Scientist: An arginine sits on one of the target's helices, among hydrophobic residues and glutamates. The target is a DUF7661 domain-containing protein from Gammaproteobacteria, and the binder is a nanobody, each numbered sequentially along its chain.

Target: MTDNTSVRLDVFGRRITVVQGSDRWQAYYTSGDGKRRPVDGLVIPANRSEAEMIRYVADICHEWASPSHSEVVVLSESGPREEH

Starting nanobody: QVQLVESGGGSVQAGGSLRLSCAASGKISSILNMGWFRQAPGKEREGVAALNTLDGSTYYADSVKGRFTVSLDNAKNTVYLQMNSLKPEDTALYYCAAGRRRLTPTLRLSDYNYWGQGTQVTVSA

Computed backbone of the complex, before any changes:
């Protein structure tokens, strides 16, 4: 998948990649073998912004949460190190 | 690319009020949180208040709860910090910050990707 917008997420401990397509954002499990395995049942409207898409993923996947994996984190870029 | 421009700093006497503004521009559609941080001379930068851009939820440092209010005007892409009952210990350079990392308001510096240049707040006894 080579679309212009691709976001890597840690969704309650599960790593997924979400790619903006023409009809919808498409979500895949992140895999080291290059194969794209769709996240079934995750239907993301195409007209959502990146921020809205991330919130939508968190809402739909809320049952993935556990005490040790209670957050959704955006993994696409490392920010600069903290300022001293 | 996000640009943040703070305004509204100044000098007031203890017990006074100030309202800081932070105008955001650029690629703001991916921003999840807006926050205010401050740094007094010789001290580390610390979190003051944060707001989630989608649901409006907020989080405050204990030292400012009940005195400071963070709010967002989506139409103007501007976040505000209303500071009431100001104390000399609130004297600091106040920074606006924008983050793309967490879905809940956070006061951790490492969760913020973009920073303003700061606006000075000075509170005299």
């Amino acid at each position: 998948m080579t679309d212009n917008t691709s976001v890597r997420l840690d969704v309650f401990g599960r790593r997924i990649t979400v790619v903006q397509g023409s009809d919808r954002w498409q979500a895949y499990y992140t895999s080291g073998d290059g194969k794209r395995r769709p996240v079934d049942g995750l239907v993301i409207p195409a007209n959502r912004s990146e921020a809205e898409m991330i919130r939508y993923v968190a809402d739909i996947c809320h049952e993935w949460a556990s005490p040790s994996h209670s957050e959704v984190v955006v993994l696409s870029e490392s920010g600069p190190r903290e300022e001293h | 690319q996000v640009q943040l421009v703070e305004s509204g700093g100044g000098s007031v006497q203890a017990g006074g009020s100030l309202r800081l503004s932070c105008a955001a521009s650029g690629k703001i559609s991916s921003i999840l949180n807006m926050g205010w941080f401050r740094q007094a001379p010789g001290k580390e930068r610390e979190g003051v208040a944060a707001l989630n851009t989608l649901d409006g939820s907020t989080y405050y440092a204990d030292s400012v709860k009940g005195r400071f209010t963070v709010s967002l005007d989506n139409a103007k892409n501007t976040v505000y910090l209303q500071m009431n009952s100001l104390k000399p210990e609130d004297t600091a350079l106040y920074y606006c910050a924008a983050g793309r990392r967490r879905l809940t308001p956070t006061l951790r510096l490492s969760d913020y990707n973009y920073w303003g240049q700061g606006t000075q707040v000075t509170v005299s006894a």

How do they meet?

Colleague: Every structure and outcome here is computed, and none has experimental support. That arginine, Arg55, belongs to a target helix that also carries Glu50, Ala51, Glu52 and Ile54. The nanobody's CDR1 and CDR2 lie against this helix, while CDR3 reaches both the helix and the target's Val72–Val74 strand, with Glu71 just before it.

Scientist: What does the nanobody edit R101V do in CDR3?

Colleague: The mutant ranks about the same, so the starting design remains the current lead. Valine keeps Arg101's backbone hydrogen bond to target Val74 but loses its packing against Val73. The binder's Arg100 also loses a salt bridge to target Glu77, and its Leu103 leaves target Ile54. The backbone bond may matter more here than the side chain.

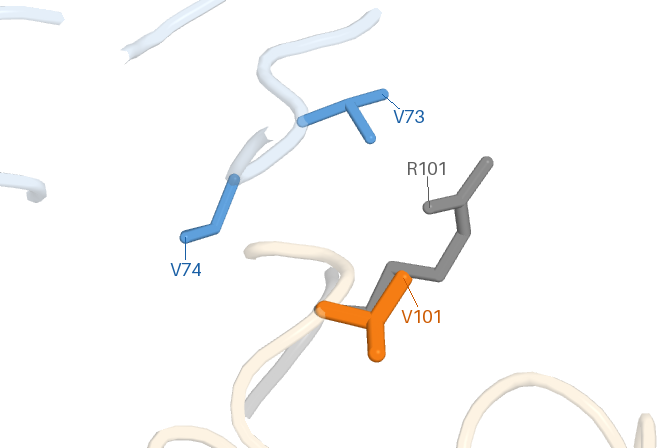
R101V near target Val73 and Val74, with the old side chain gray, the new one orange and target residues blue. Here and below, any dashes link polar atoms that lie close in one sampled model; the text follows the consensus of the predictions, so the two can differ.

Scientist: And S29R in CDR1 with N52R in CDR2?

Colleague: That pair ranks worse and is dropped. Binder Ser29 has a backbone hydrogen bond to target Ala51, whereas Arg29 only grazes that region. Binder Asn52 has no steady contact, and its replacement puts positive charge near target Arg55, probably a repulsion. Binder Leu32 gains target Ile54, but Leu103 loses Ile54 and Val72, and the Glu77 salt bridge goes. Either edit could be responsible.

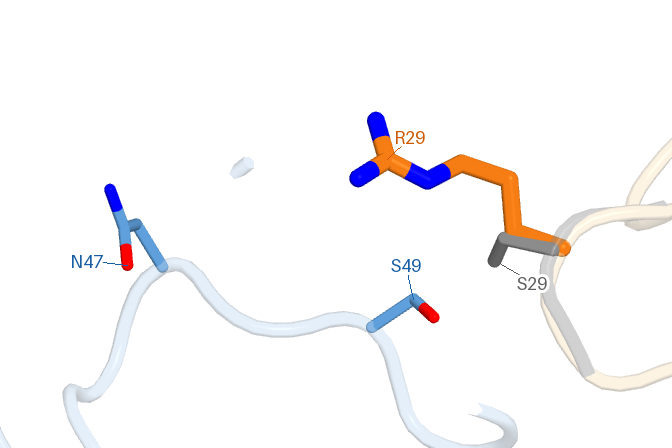
S29R with target Asn47 and Ser49.

Scientist: What about L32G in CDR1 and S110G in CDR3?

Colleague: Computed binding goes down sharply, so neither is kept. Binder Leu32 rests against target Ala51, while Ser110 has no steady contact. The mutant has no reliable pose. Losing leucine's hydrophobic surface is a plausible cause, though glycine could also loosen CDR3.

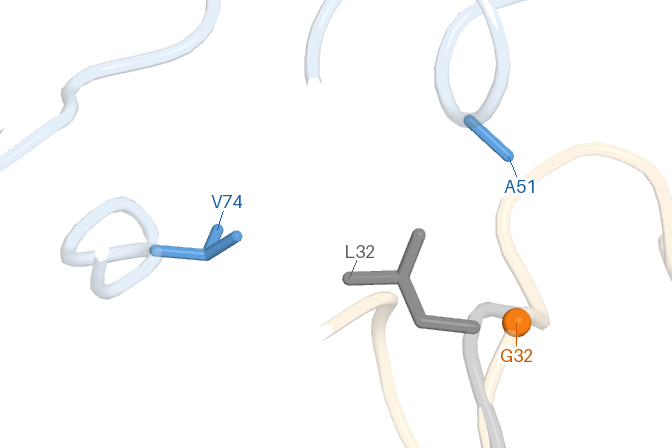
L32G overlaid on the earlier pose, with target Ala51 and Val74.

Scientist: How does I31V in CDR1 fare with T104R in CDR3?

Colleague: The pair is predicted to improve binding and becomes the current lead. Binder residue 31 just brushes target Ala51 either way. Thr104 has no steady contact, but Arg104 forms a salt bridge with target Glu71, already paired with binder Arg102. That charge match is the likelier explanation, although the edits arrive together and the pose shifts.

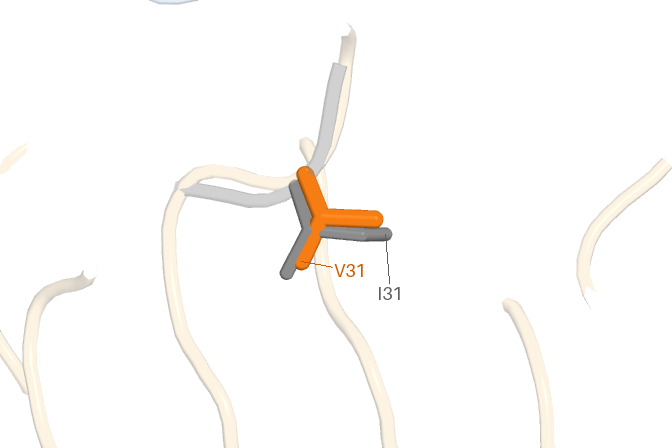
I31V, with no target residue close enough to be drawn.

Scientist: What comes of S30L in CDR1 with R100G in CDR3?

Colleague: This mutant ranks far worse, and the current lead stays. Binder Ser30 sits against target Glu50, and Arg100 both packs against and forms a salt bridge with target Glu77. Glycine can do neither, which may contribute, but without a dependable pose the effects cannot be separated.

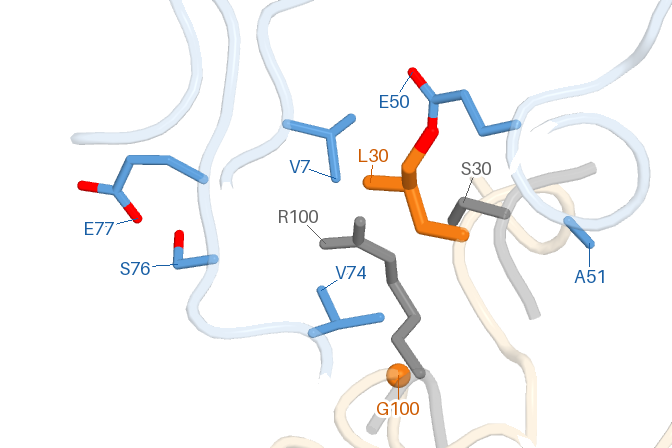
S30L and R100G, with target residues including Glu50, Ala51, Val74 and Glu77.

Scientist: And S29G alone?

Colleague: Computed binding goes up, and this becomes the current lead. The binder's backbone hydrogen bond to target Ala51 survives, so the contacts don't explain the gain. Glycine may let CDR1 take up the bonding geometry with less strain.

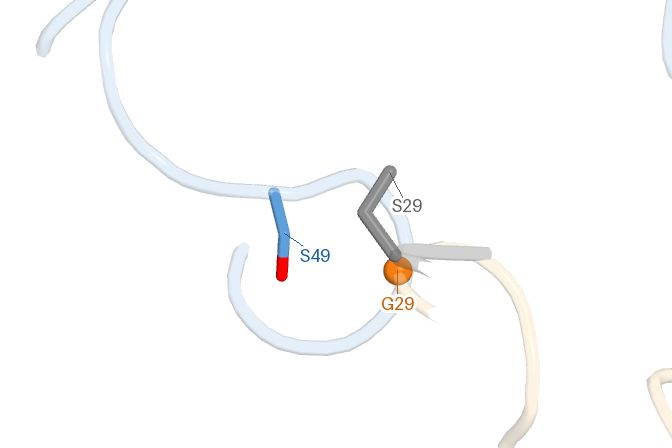
S29G beside target Ser49.

Scientist: What happens with R100F?

Colleague: It is predicted to impair binding greatly and is discarded. In the current lead, binder Arg100 only skims target Val74, and phenylalanine does likewise, so the contacts offer no explanation. Arginine might support the loop's shape or suit the acidic surroundings.

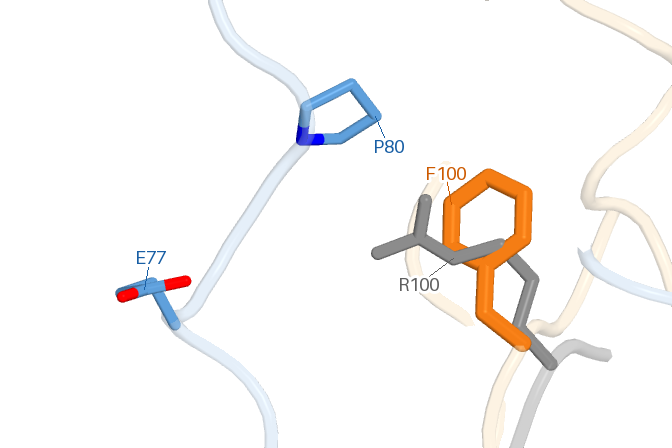
R100F with target Glu77 and Pro80.

Scientist: How about L54V and D55G, both in CDR2?

Colleague: The mutant ranks better and takes over as the current lead. Binder Val54 lies against target Ala51, Glu52 and Arg55, just as leucine does. Gly55 gives up the aspartate's salt bridge to target Arg55 and has no steady contact. Meanwhile, binder Arg102 gains packing against target Val73, and Leu103 gains a backbone hydrogen bond to Val72. A trimmer CDR2 may let CDR3 settle against the strand, though neither edit can be credited alone.

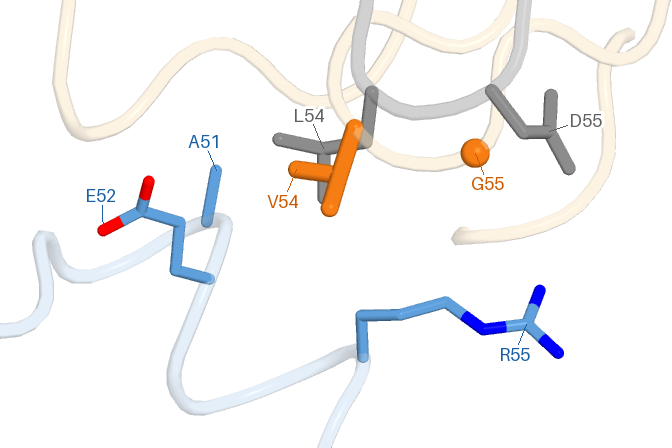
L54V and D55G with target Ala51, Glu52 and Arg55.

Scientist: What does S30I do?

Colleague: Computed binding is essentially unchanged, and Ser30 stays. Both binder side chains rest against target Glu50, so extra hydrophobic bulk seems to add little beside this charged residue.

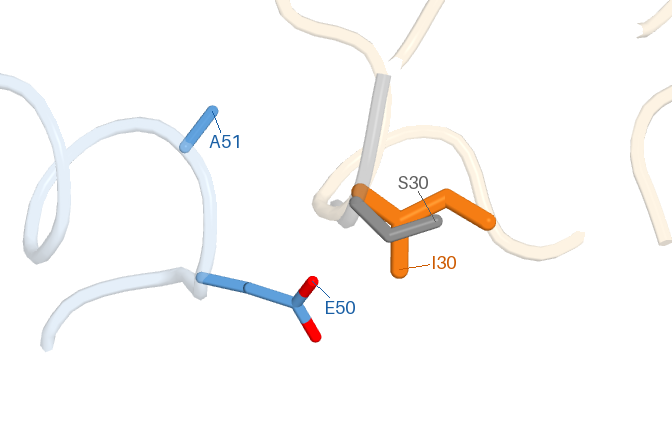
S30I with target Glu50 and Ala51.

Scientist: And L32H in CDR1 with L103G in CDR3?

Colleague: Together they rank far worse and are not kept. In the current lead, binder Leu32 touches target Ala51 and Ile54, while Leu103 packs against target Arg55 and Val72 and bonds to Val72 through its backbone. The mutant's pose is uncertain. Making one leucine polar and removing the other's side chain probably disrupts a hydrophobic patch.

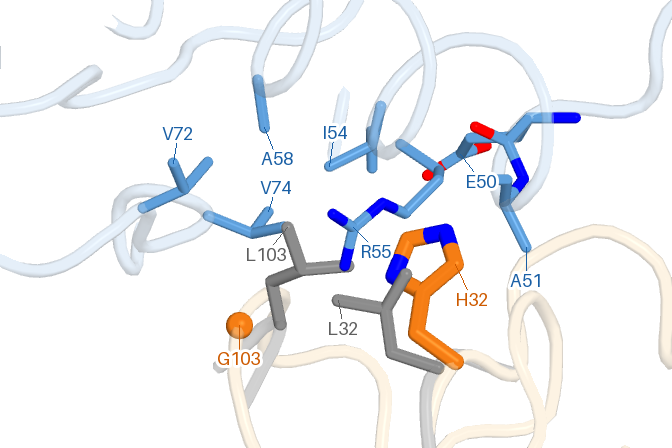
L32H and L103G overlaid on the earlier pose, with target residues including Ala51, Ile54, Arg55 and Val72.

Scientist: What about L32Q with L103V?

Colleague: Computed binding goes down steeply, leaving the current lead in place. No trustworthy pose emerges. Glutamine brings a polar amide to where binder Leu32 meets target Ala51 and Ile54. Valine is hydrophobic but may be too short to span target Arg55 and Val72 as Leu103 does. Either could account for the loss.

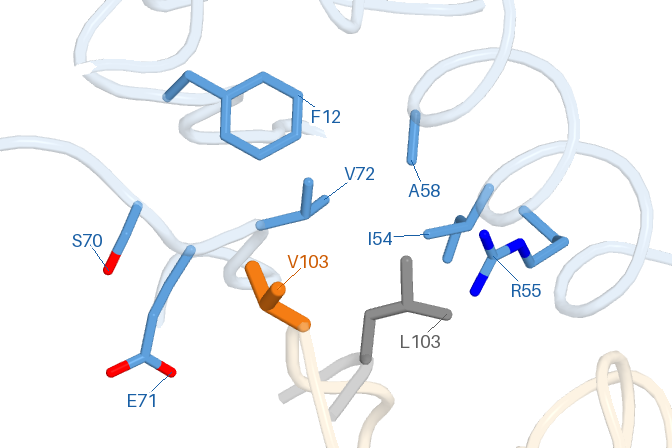
L103V overlaid on the earlier pose, with target residues including Ile54, Arg55, Ala58 and Val72.

Scientist: How do R101L and R102M fare in CDR3?

Colleague: They are predicted to impair binding severely, and both arginines stay. These binder residues both lean on target Val73, with Arg101 bonding to Val74's backbone and Arg102 pairing with Glu71. The mutant cannot be placed with confidence. Since valine is tolerated at 101 in the starting design, methionine's inability to form a salt bridge is the stronger suspect, though it isn't isolated.

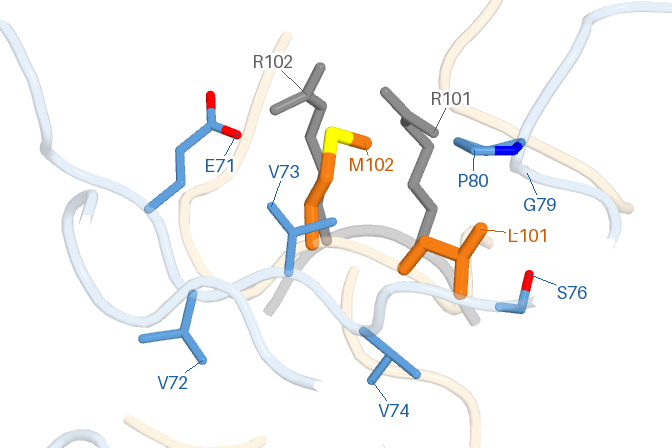
R101L and R102M with target residues including Glu71, Val72, Val73 and Val74.

Scientist: And L32S with R100K?

Colleague: That mutant ranks much worse and is set aside. Serine is small and polar where binder Leu32 covers target Ala51 and Ile54. Lysine keeps the charge of Arg100, which lightly touches target Glu50 and Val74. With no reliable pose, lost packing is only an inference, and R100F suggests position 100 is sensitive too.

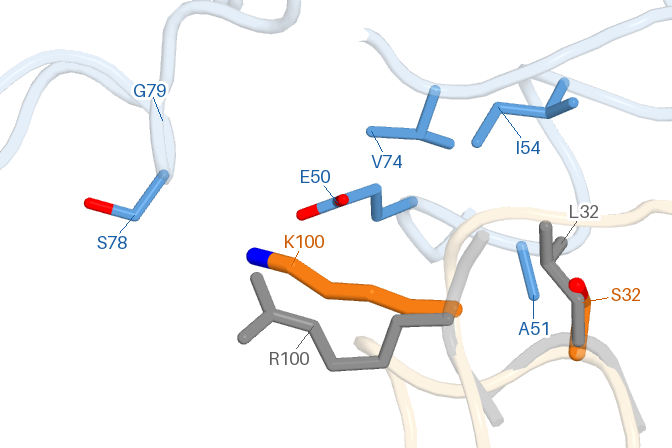
L32S and R100K overlaid on the earlier pose, with target residues including Glu50, Ala51, Ile54 and Val74.

Scientist: What does L103G do by itself?

Colleague: Computed binding goes down drastically, so leucine stays. This single binder edit leaves no dependable pose. Glycine could in principle keep the backbone bond to target Val72, but it has no side chain to pack between Arg55 and Val72. Leu103 therefore looks like an anchor joining helix and strand, and the earlier L32H pairing says little about histidine.

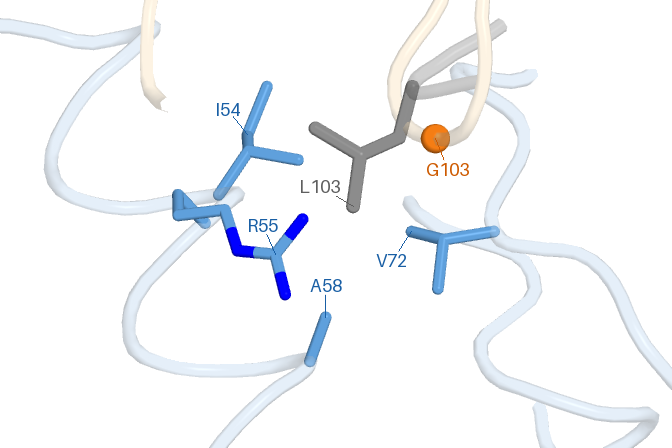
L103G overlaid on the earlier pose, with target Ile54, Arg55, Ala58 and Val72.

Scientist: What about G29S with R104T?

Colleague: Restoring those starting residues is predicted to impair binding, and the current lead holds. Binder Ser29 keeps the backbone bond to target Ala51, but Thr104 loses arginine's packing and salt bridge with target Glu71. This fits a useful role for Arg104, although serine already ranks below glycine at 29 and may share the cost.

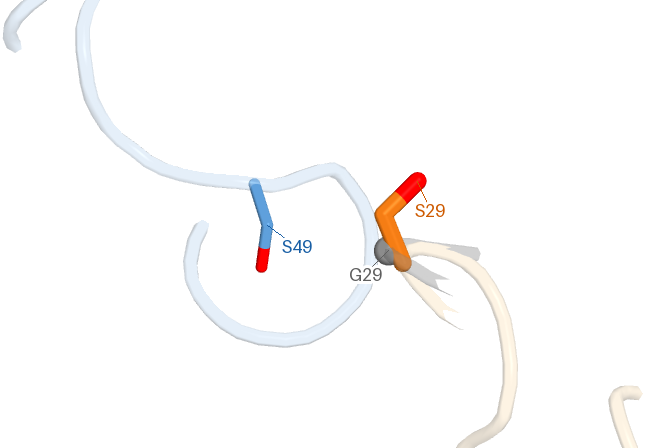
G29S beside target Ser49.

Scientist: And L32F with R102K?

Colleague: The mutant ranks far worse, so neither edit carries forward. It has no convincing pose. Phenylalanine may be too bulky for binder Leu32's place against target Ala51 and Ile54. Lysine keeps Arg102's charge but lacks its flat guanidinium group, so it may engage target Glu71 and Val73 less well. The two effects can't be told apart.

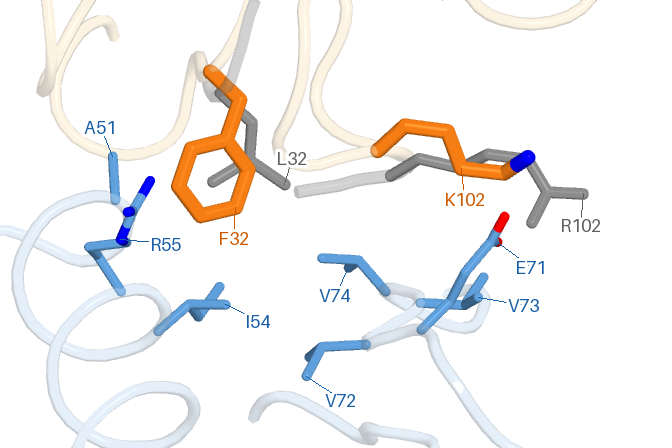
L32F and R102K with target residues including Ala51, Ile54, Glu71 and Val73.

Scientist: What does G29Y do?

Colleague: Computed binding goes down, and glycine stays. Binder Tyr29 retains the backbone bond to target Ala51, so the contacts leave the loss unexplained. Glycine also outranks serine here, which suggests this spot favors backbone freedom over a side chain.

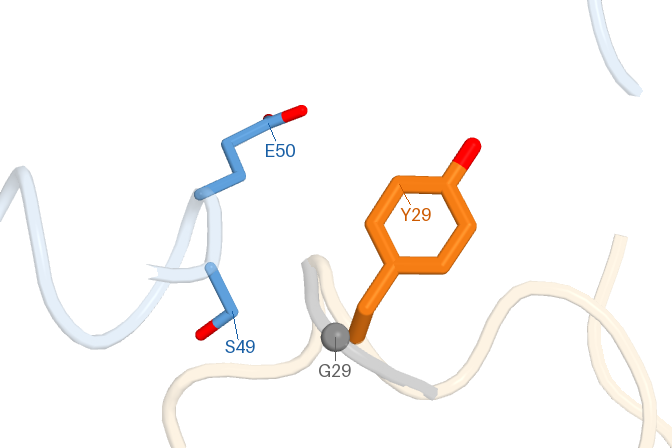
G29Y with target Ser49 and Glu50.

Scientist: Which design is best overall?

Colleague: The one carrying S29G, I31V, L54V, D55G and T104R. It ranks far better than the start, with moderate confidence in its predicted interface.

Final nanobody: QVQLVESGGGSVQAGGSLRLSCAASGKIGSVLNMGWFRQAPGKEREGVAALNTVGGSTYYADSVKGRFTVSLDNAKNTVYLQMNSLKPEDTALYYCAAGRRRLRPTLRLSDYNYWGQGTQVTVSA

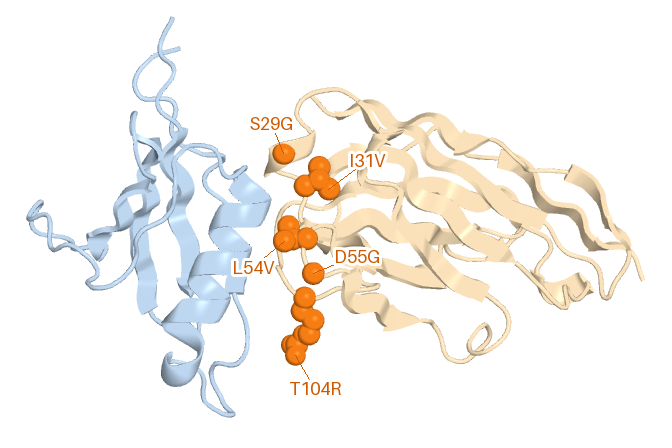
The final complex, with the target pale blue, the binder pale orange and side chains that differ from the start as orange spheres.

Scientist: So what does this target want from a binder?

Colleague: The predictions favor hydrophobic packing on its helix and backbone hydrogen bonds along its strand. Binder Leu103 has the clearest support, bridging target Arg55 and Val72. Leu32 covers target Ala51 and Ile54, and every mutant replacing it ranks far worse, though always with a second edit. Binder residues 101 and 103 bond to the backbone of target Val74 and Val72, while arginines at 102 and 104 pair with target Glu71.

The predictions also favor glycine at binder position 29, bonding to target Ala51, and a compact Val54–Gly55 pair in CDR2, even without a salt bridge to target Arg55. Binder positions 30 and 101 tolerate isoleucine and valine respectively, while Arg100 is best retained despite its sparse contacts. The changes to avoid are bulk at 29, stripping or shortening either leucine, replacing Arg102 and, more tentatively, placing positive charge beside target Arg55.